# A nanobody on a winged helix-turn-helix regulator

## The surface being covered

Which part of the target does the binder cover? The target is a winged helix-turn-helix transcriptional regulator from an unclassified Desulfovibrio, a member of a family that typically binds DNA to control genes. The covered surface is mostly one continuous stretch, running from the end of a strand through a short loop into a helix, with a few neighbouring residues beside it. The binder is a nanobody, a single antibody domain that reaches its target through three loops, CDR1, CDR2 and CDR3. Structures and binding effects alike are computed, not measured in an experiment.

Target sequence: MEKEQFRELKTGVVFGGRTYFCALELALELIGSKWKMMLLYHLRNGALRSSELQRRMRSISGKMFTQTARALEKEGLVAREIFPVIPPRVEYSLTPAGETAVPVIMQVGYWGKAVAAMERPEG

Starting binder sequence: QVQLVESGGGLVQPGGSLRLSCAASGFTFSLSRMAWFRQAPGKEREGVSWLGVVGDLATYVDSVKDRFTISRHNANNTVYLQMNMLKPEDTAIYYCAAQGPFTGGGGTSGFAYWGQGTQVTVSS

Predicted structure:
């Protein structure tokens, strides 16, 4: 027990053929930007057309949207599907792995709300 | 080894109901998106319903919306399809399918594991 726990702490986490210092480093690499978390969050209720997803992320530039979506697709958290219609319709959805990130992102949001409440001394 | 075994098909009159079951083994069921597909005689296999891994997010093809309900019971590795108000056009072989954690998409190419199918026939 202690030996195995000690080795895990020493060797970090292995994912995708790469060793990370710890699980937090992996998590930050996968979802640790404002835009990544927001994109994953907006897909929580199912697939959205690319234009609708971008619209829900109103302050994001088109370039940043594309970079964020491509990164999440490469990481295996988001899937992109092109429908054979004219003009082509592009949709994004969560993979099963991406779905598991949503509760985590919600908790990050709850923590942000709690911190904001600490600044307002209503009682 | 991965297995998906469907059951619960049969012959039913229009307006009737059936409940399909799919027993799964050989993979991490709780981390897999599950789906039902169907194939009518002379037609291509089409998706019917999909069930995600968090929060019971279910989606349906428009033709079965409000009539079919997909659900899963992770403790016994089983996915279900409750089919109500059945119509002759629902006649098909129904397939259970599973998608791995880093793969997406709703079509057949997104699903790595398939059952052998169970026949549903709706006729008077």

Residues are counted sequentially along each chain, not by an antibody numbering scheme.

What holds the starting complex together in the model? From CDR1, binder R33 hydrogen-bonds to the backbone of target L94, packs against P96 and forms a salt bridge with E99. From CDR2, V53 and V54 pack along the helix, over P96, E99, T100 and P103, and the backbone of each hydrogen-bonds to E99; L57 rests on N45. From CDR3, the backbone of P101 pairs with T95 and A97, while F102 packs on F15, G76 and A97. This design is the first incumbent, and each candidate is compared with the incumbent of its moment.

## CDR2 and CDR3 over P96, E99 and A97

Tag the V53I/G107H candidate, which changes one residue in CDR2 and one in CDR3: better, worse or tie?

Result: Worse, by prediction. V53 packs on target P96 and E99, and G107 only grazes E81. With I53 and H107 in place, the model no longer settles on a clear placement for either residue. Isoleucine is only slightly larger than valine, and histidine adds a ring where glycine had no side chain, but the pair cannot be separated here. The incumbent stays.

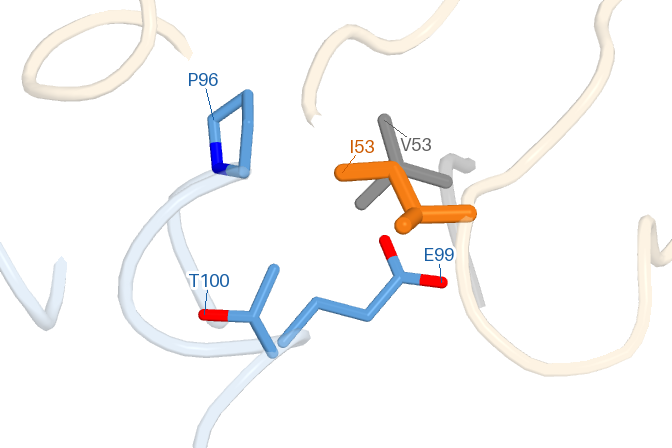
Close-up of V53I, with the old side chain gray, the new one orange and the target's P96, E99 and T100 blue. The close-ups each come from a single predicted structure, whose polar contacts are dashed; the text goes by what most predictions agree on, which may be fewer bonds.

Evaluate F102I, a single mutation in CDR3: better binder, worse binder or equivalent?

Result: Worse binder, by a wide predicted margin. F102 lays its aromatic ring against target F15, G76 and A97. I102 is still hydrophobic, yet its position is not predicted with confidence. A likely reason is that the flat ring suits this patch and a branched aliphatic chain does not replace it. The mutation is dropped.

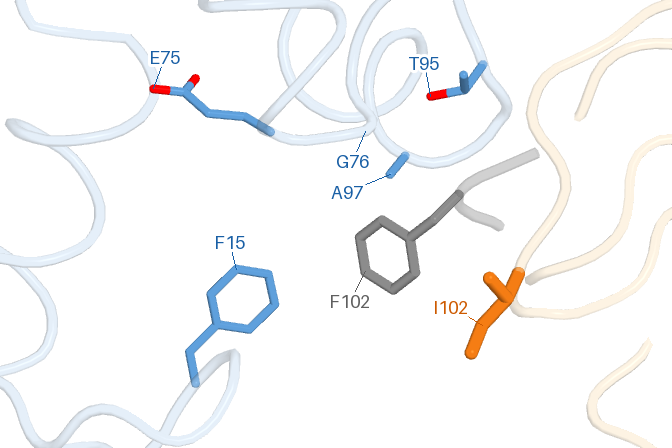
Close-up of F102I laid onto the earlier design's pose, with the target's F15, E75, G76, T95 and A97.

Can the V53P/T103V candidate, again pairing CDR2 with CDR3, out-bind the incumbent?

Result: No, it is predicted to fall short. P53 still packs on target P96, but the packing on E99 and the backbone hydrogen bond to E99 are gone, and neighbouring V54 loses its own backbone bond to E99. Proline restricts the backbone, which may be why both bonds go. At the other site, V103 touches T95 and P96 as lightly as T103 did. The incumbent is unchanged.

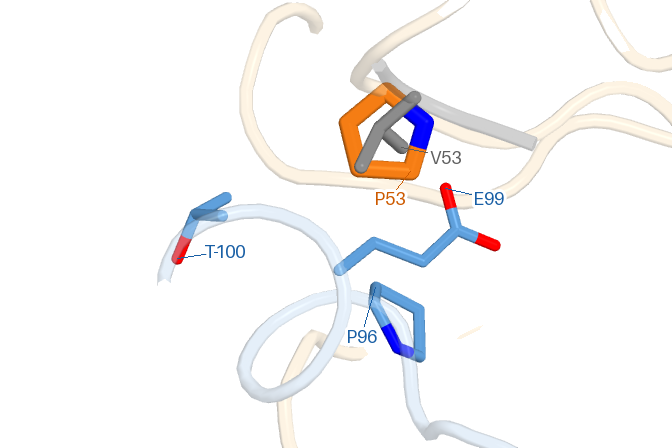
Close-up of V53P, with the target's P96, E99 and T100.

## R33 and the glycines of CDR3

Tag the R33H/G105L candidate, with one mutation in CDR1 and one in CDR3: better, worse or tie?

Result: Much worse, in the computed ranking. R33 brings a hydrogen bond to the backbone of target L94, packing on P96 and a salt bridge with E99; G105 makes only slight contact with A79 and E81. Neither H33 nor L105 is placed reliably. Histidine is shorter than arginine and usually uncharged, so it may be a poor partner for E99, though L105 could share the blame. Neither mutation is kept.

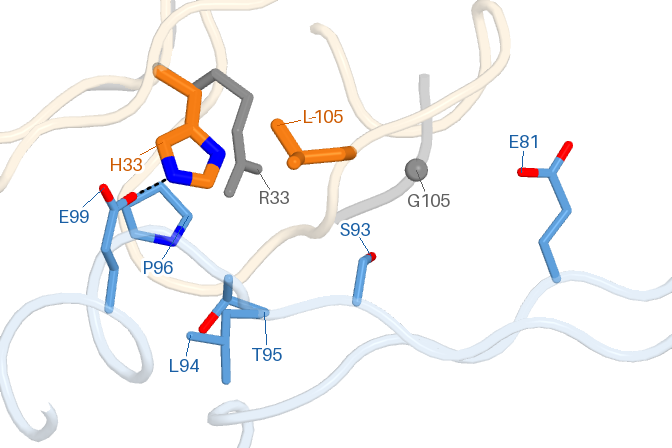
Close-up of R33H/G105L, with the target's E81, S93, L94, T95, P96 and E99.

Evaluate G100Y, near the start of CDR3: better binder, worse binder or equivalent?

Result: Worse binder, and the predicted drop is large. G100 has only a light touch on target P96, so little contact is at stake. Y100 brings a large aromatic side chain, but the model gives it no dependable position. The contacts do not explain so big a fall. G100 remains.

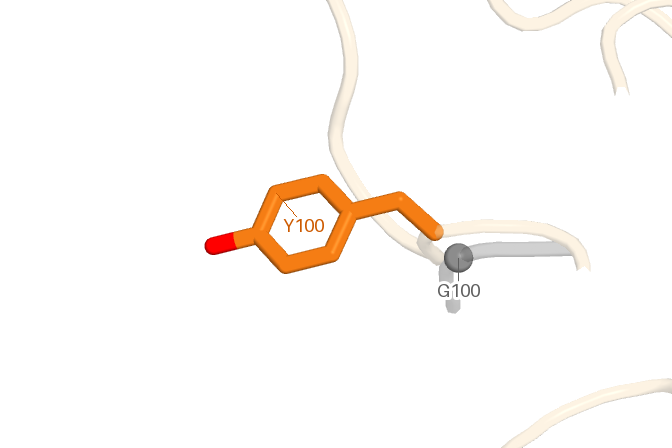
Close-up of G100Y laid onto the earlier design's pose, where no target residue is close enough to be drawn.

Can the G107A candidate, which adds a single methyl group late in CDR3, out-bind the incumbent?

Result: No, the prediction puts it behind. G107's faint contact with target E81 disappears, and A107 finds nothing steady in its place. Elsewhere, binder Q99 gains packing on P96, while V54 loses its backbone hydrogen bond to E99 and L57 its packing on N45. Those CDR2 losses may outweigh the gain, although the contacts do not show how so small a mutation causes them. G107 stays.

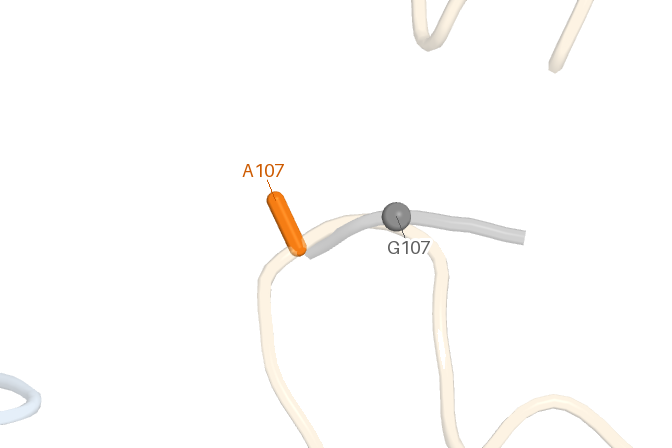
Close-up of G107A, with the old binder laid onto the new pose and no target residue close enough to be drawn.

Tag the G52Q/G104L candidate, which fills one glycine in CDR2 and one in CDR3: better, worse or tie?

Result: Worse, and by a large modelled margin. G52 brushes target E99, and G104 brushes A79 and T95. Neither Q52 nor L104 has a trustworthy position. Both put a sizeable side chain where there was none, so crowding is a plausible cause, but this pair cannot say at which site. Both glycines are retained.

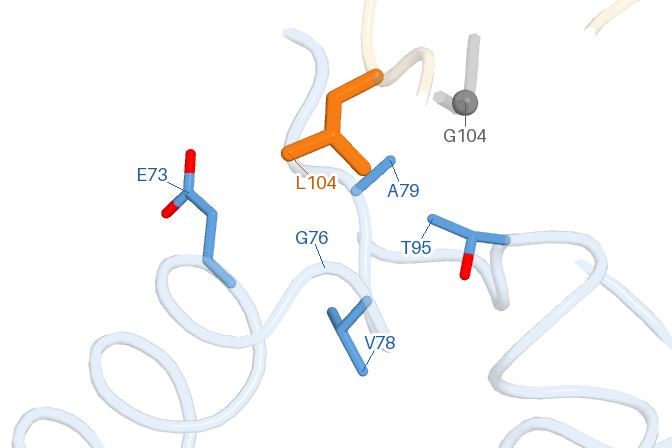
Close-up of G104L laid onto the earlier design's pose, with the target's E73, G76, V78, A79 and T95.

## From CDR2 to CDR1

Evaluate V53F, a return to the CDR2 valine with no other mutation: better binder, worse binder or equivalent?

Result: Worse binder, far behind the incumbent in the prediction. The valine's packing on target P96 and E99, and its backbone hydrogen bond to E99, are not confidently replaced by anything F53 does. Phenylalanine is much bulkier than valine, so the likely reading is that it does not fit where the smaller side chain does. V53 is kept.

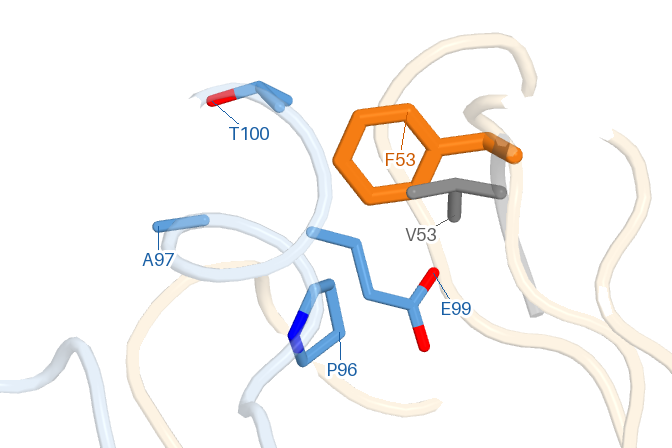
Close-up of V53F, with the target's P96, A97, E99 and T100.

Can the S32H candidate, altered in CDR1 right beside R33, out-bind the incumbent?

Result: Yes, it is predicted to. S32 has no steady contact with the target, and neither does H32. Serine is small and polar and histidine is a larger polar ring, but the contacts offer no reason for the gain. S32H is carried forward, and the incumbent now includes it.

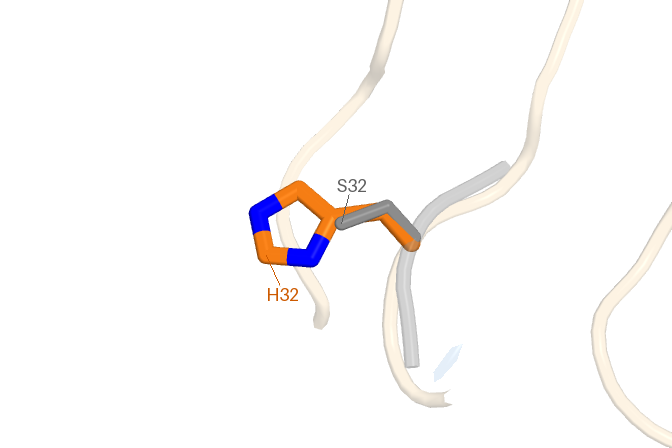
Close-up of S32H, where no target residue is close enough to be drawn.

## Along the CDR3 loop

Tag the G104R candidate, a single mutation in the middle of CDR3: better, worse or tie?

Result: Worse, with a large expected loss. G104 lies lightly against target A79 and T95, and R104 has no position the model can vouch for. Leucine, tried here alongside G52Q, also did badly. Leucine is greasy and arginine is charged, so the shared problem may be size, with little room for a long side chain. G104 remains.

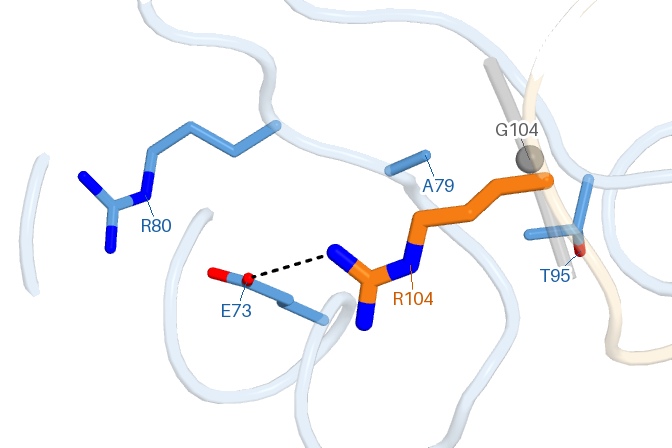
Close-up of G104R, with the target's E73, A79, R80 and T95.

Evaluate G100I, at the glycine where tyrosine has already been tried: better binder, worse binder or equivalent?

Result: Worse binder, again by a wide computed margin. The slight contact between G100 and target P96 gives way to an isoleucine whose placement is unclear. An aromatic and an aliphatic side chain have now both done badly here, and the contacts do not say why. The incumbent holds.

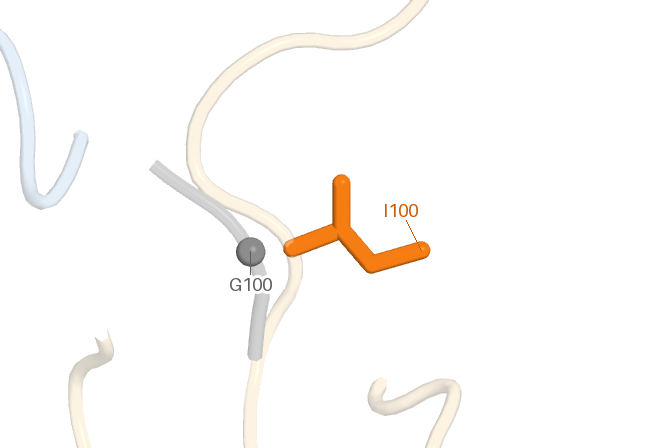
Close-up of G100I laid onto the earlier design's pose, where no target residue is close enough to be drawn.

Can the P101T candidate, changed at the next residue along, out-bind the incumbent?

Result: No, it is predicted to fall far short. P101 meets the target through its backbone, with hydrogen bonds to T95 and A97. For T101 the model commits to no clear arrangement, so those bonds cannot be counted on. Threonine leaves the backbone freer than proline does, which may make the pairing harder to hold. P101 is kept.

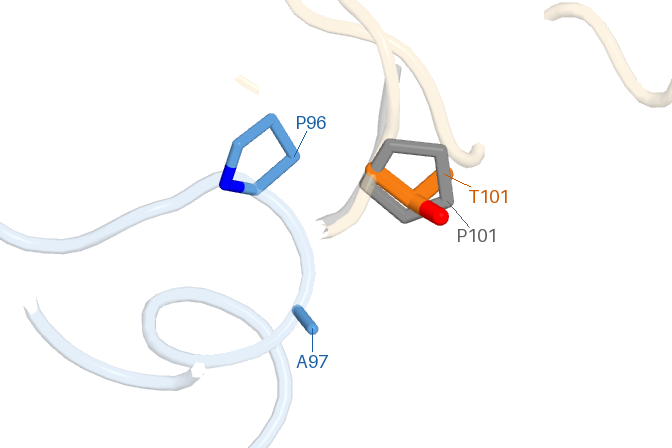
Close-up of P101T, with the target's P96 and A97.

Tag the G100V/F102S candidate, whose two mutations flank P101: better, worse or tie?

Result: Worse, by a large margin in the prediction. G100 gives up its light touch on target P96, and F102 its packing on F15, G76 and A97; neither V100 nor S102 is confidently placed. Serine is small and polar, a poor substitute for an aromatic ring, so S102 is a reasonable suspect, but V100 may contribute too. Both mutations are discarded.

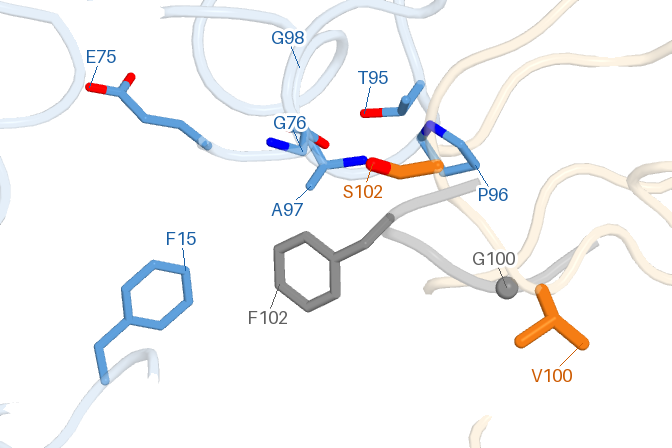
Close-up of G100V/F102S laid onto the earlier design's pose, with the target's F15, E75, G76, T95, P96, A97 and G98.

Evaluate G106L, one residue before the glycine where alanine was tried: better binder, worse binder or equivalent?

Result: Better binder, by prediction. G106 has a marginal contact with target E81, and L106 has no steady contact at all. The gain therefore does not come from any visible new contact, and its cause stays open. G106L joins S32H in the incumbent.

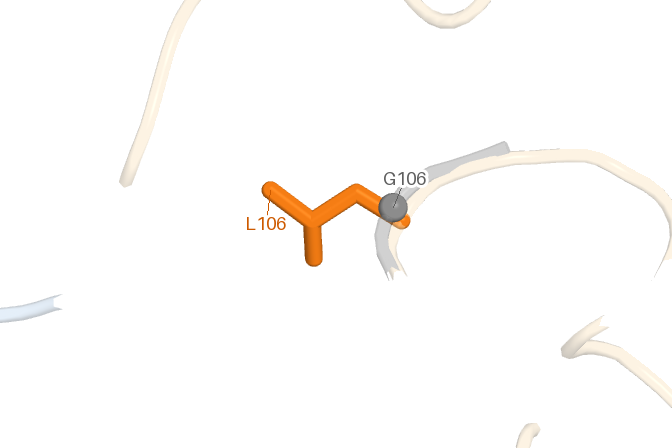
Close-up of G106L, where no target residue is close enough to be drawn.

## CDR1 and CDR2 across the helix

Can the R33K candidate, which keeps a positive charge in CDR1, out-bind the incumbent?

Result: No, the model ranks it far behind. R33's hydrogen bond to the backbone of target L94, its packing on P96 and its salt bridge with E99 all shrink to slight contacts from K33 with the same three residues. Charge alone seems not to be enough; arginine's broader charged group probably serves this site better than lysine's single amine. R33 stays.

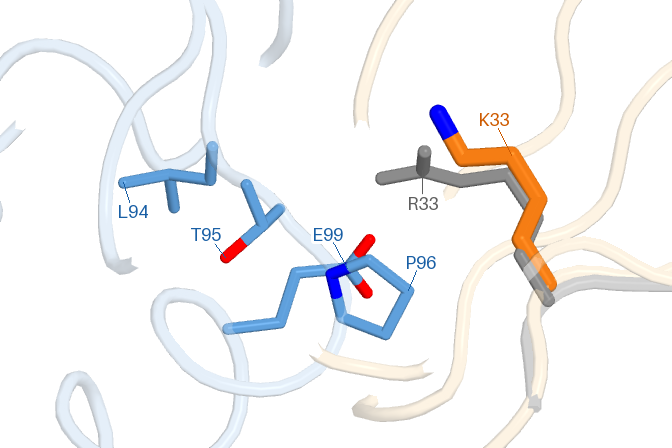
Close-up of R33K, with the target's L94, T95, P96 and E99.

Tag the G55L/G100R candidate, with one mutation in CDR2 and one in CDR3: better, worse or tie?

Result: Better, in the computed ranking. G55 has no steady contact, whereas L55 packs on target R44, E99 and V102 and adds a backbone hydrogen bond to E99. R100 touches P96 as lightly as G100 did, while binder Q99 now packs on P96. R33 loses its salt bridge with E99. The new leucine contacts plausibly outweigh that loss, but the two mutations were not tested apart. Both are carried forward.

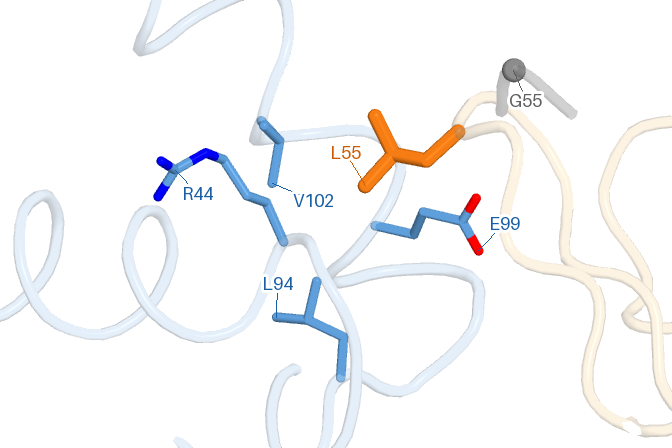
Close-up of G55L, with the target's R44, L94, E99 and V102.

## The complex as a whole

Which design stands best overall? It is the last incumbent, carrying S32H/G55L/G100R/G106L, and it is predicted to be a far better binder than the starting design.

Final binder sequence: QVQLVESGGGLVQPGGSLRLSCAASGFTFSLHRMAWFRQAPGKEREGVSWLGVVLDLATYVDSVKDRFTISRHNANNTVYLQMNMLKPEDTAIYYCAAQRPFTGGLGTSGFAYWGQGTQVTVSS

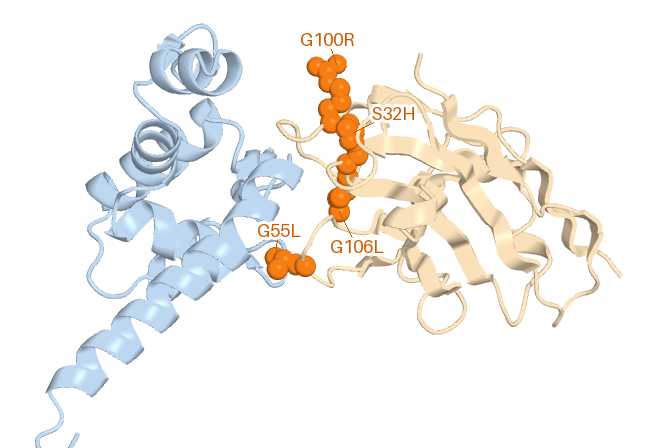
The whole final complex, with the target pale blue, the binder pale orange and the side chains that differ from the start shown as orange spheres.

## What this target wants from a binder

Which positions carry the interface? The predictions favor three anchors along the target's L94 to P103 stretch. In CDR1, position 33 wants arginine: lysine alone does far worse, and histidine does too, though in a pair. The salt bridge with E99 appears dispensable, since the best design lacks it but keeps the bond to L94 and the packing on P96. In CDR2, position 53 favors valine over phenylalanine, and probably over proline and isoleucine, which were tried only in pairs. Leucine at 55 looks useful for reaching R44, E99 and V102, with the caveat that it arrived together with G100R.

In CDR3, position 101 favors proline, whose backbone pairs with T95 and A97, and position 102 favors an aromatic phenylalanine against F15, G76 and A97.

What is best avoided? Long side chains at 104 are predicted to cost a great deal, and even alanine at 107 is unfavorable. Position 100 is less settled: tyrosine and isoleucine do badly alone, yet arginine is accepted beside L55. Nor is every glycine in this loop untouchable, since leucine at 106 is predicted to help. That gain, like the one from histidine at 32, comes without a contact to explain it, so neither supports a general rule.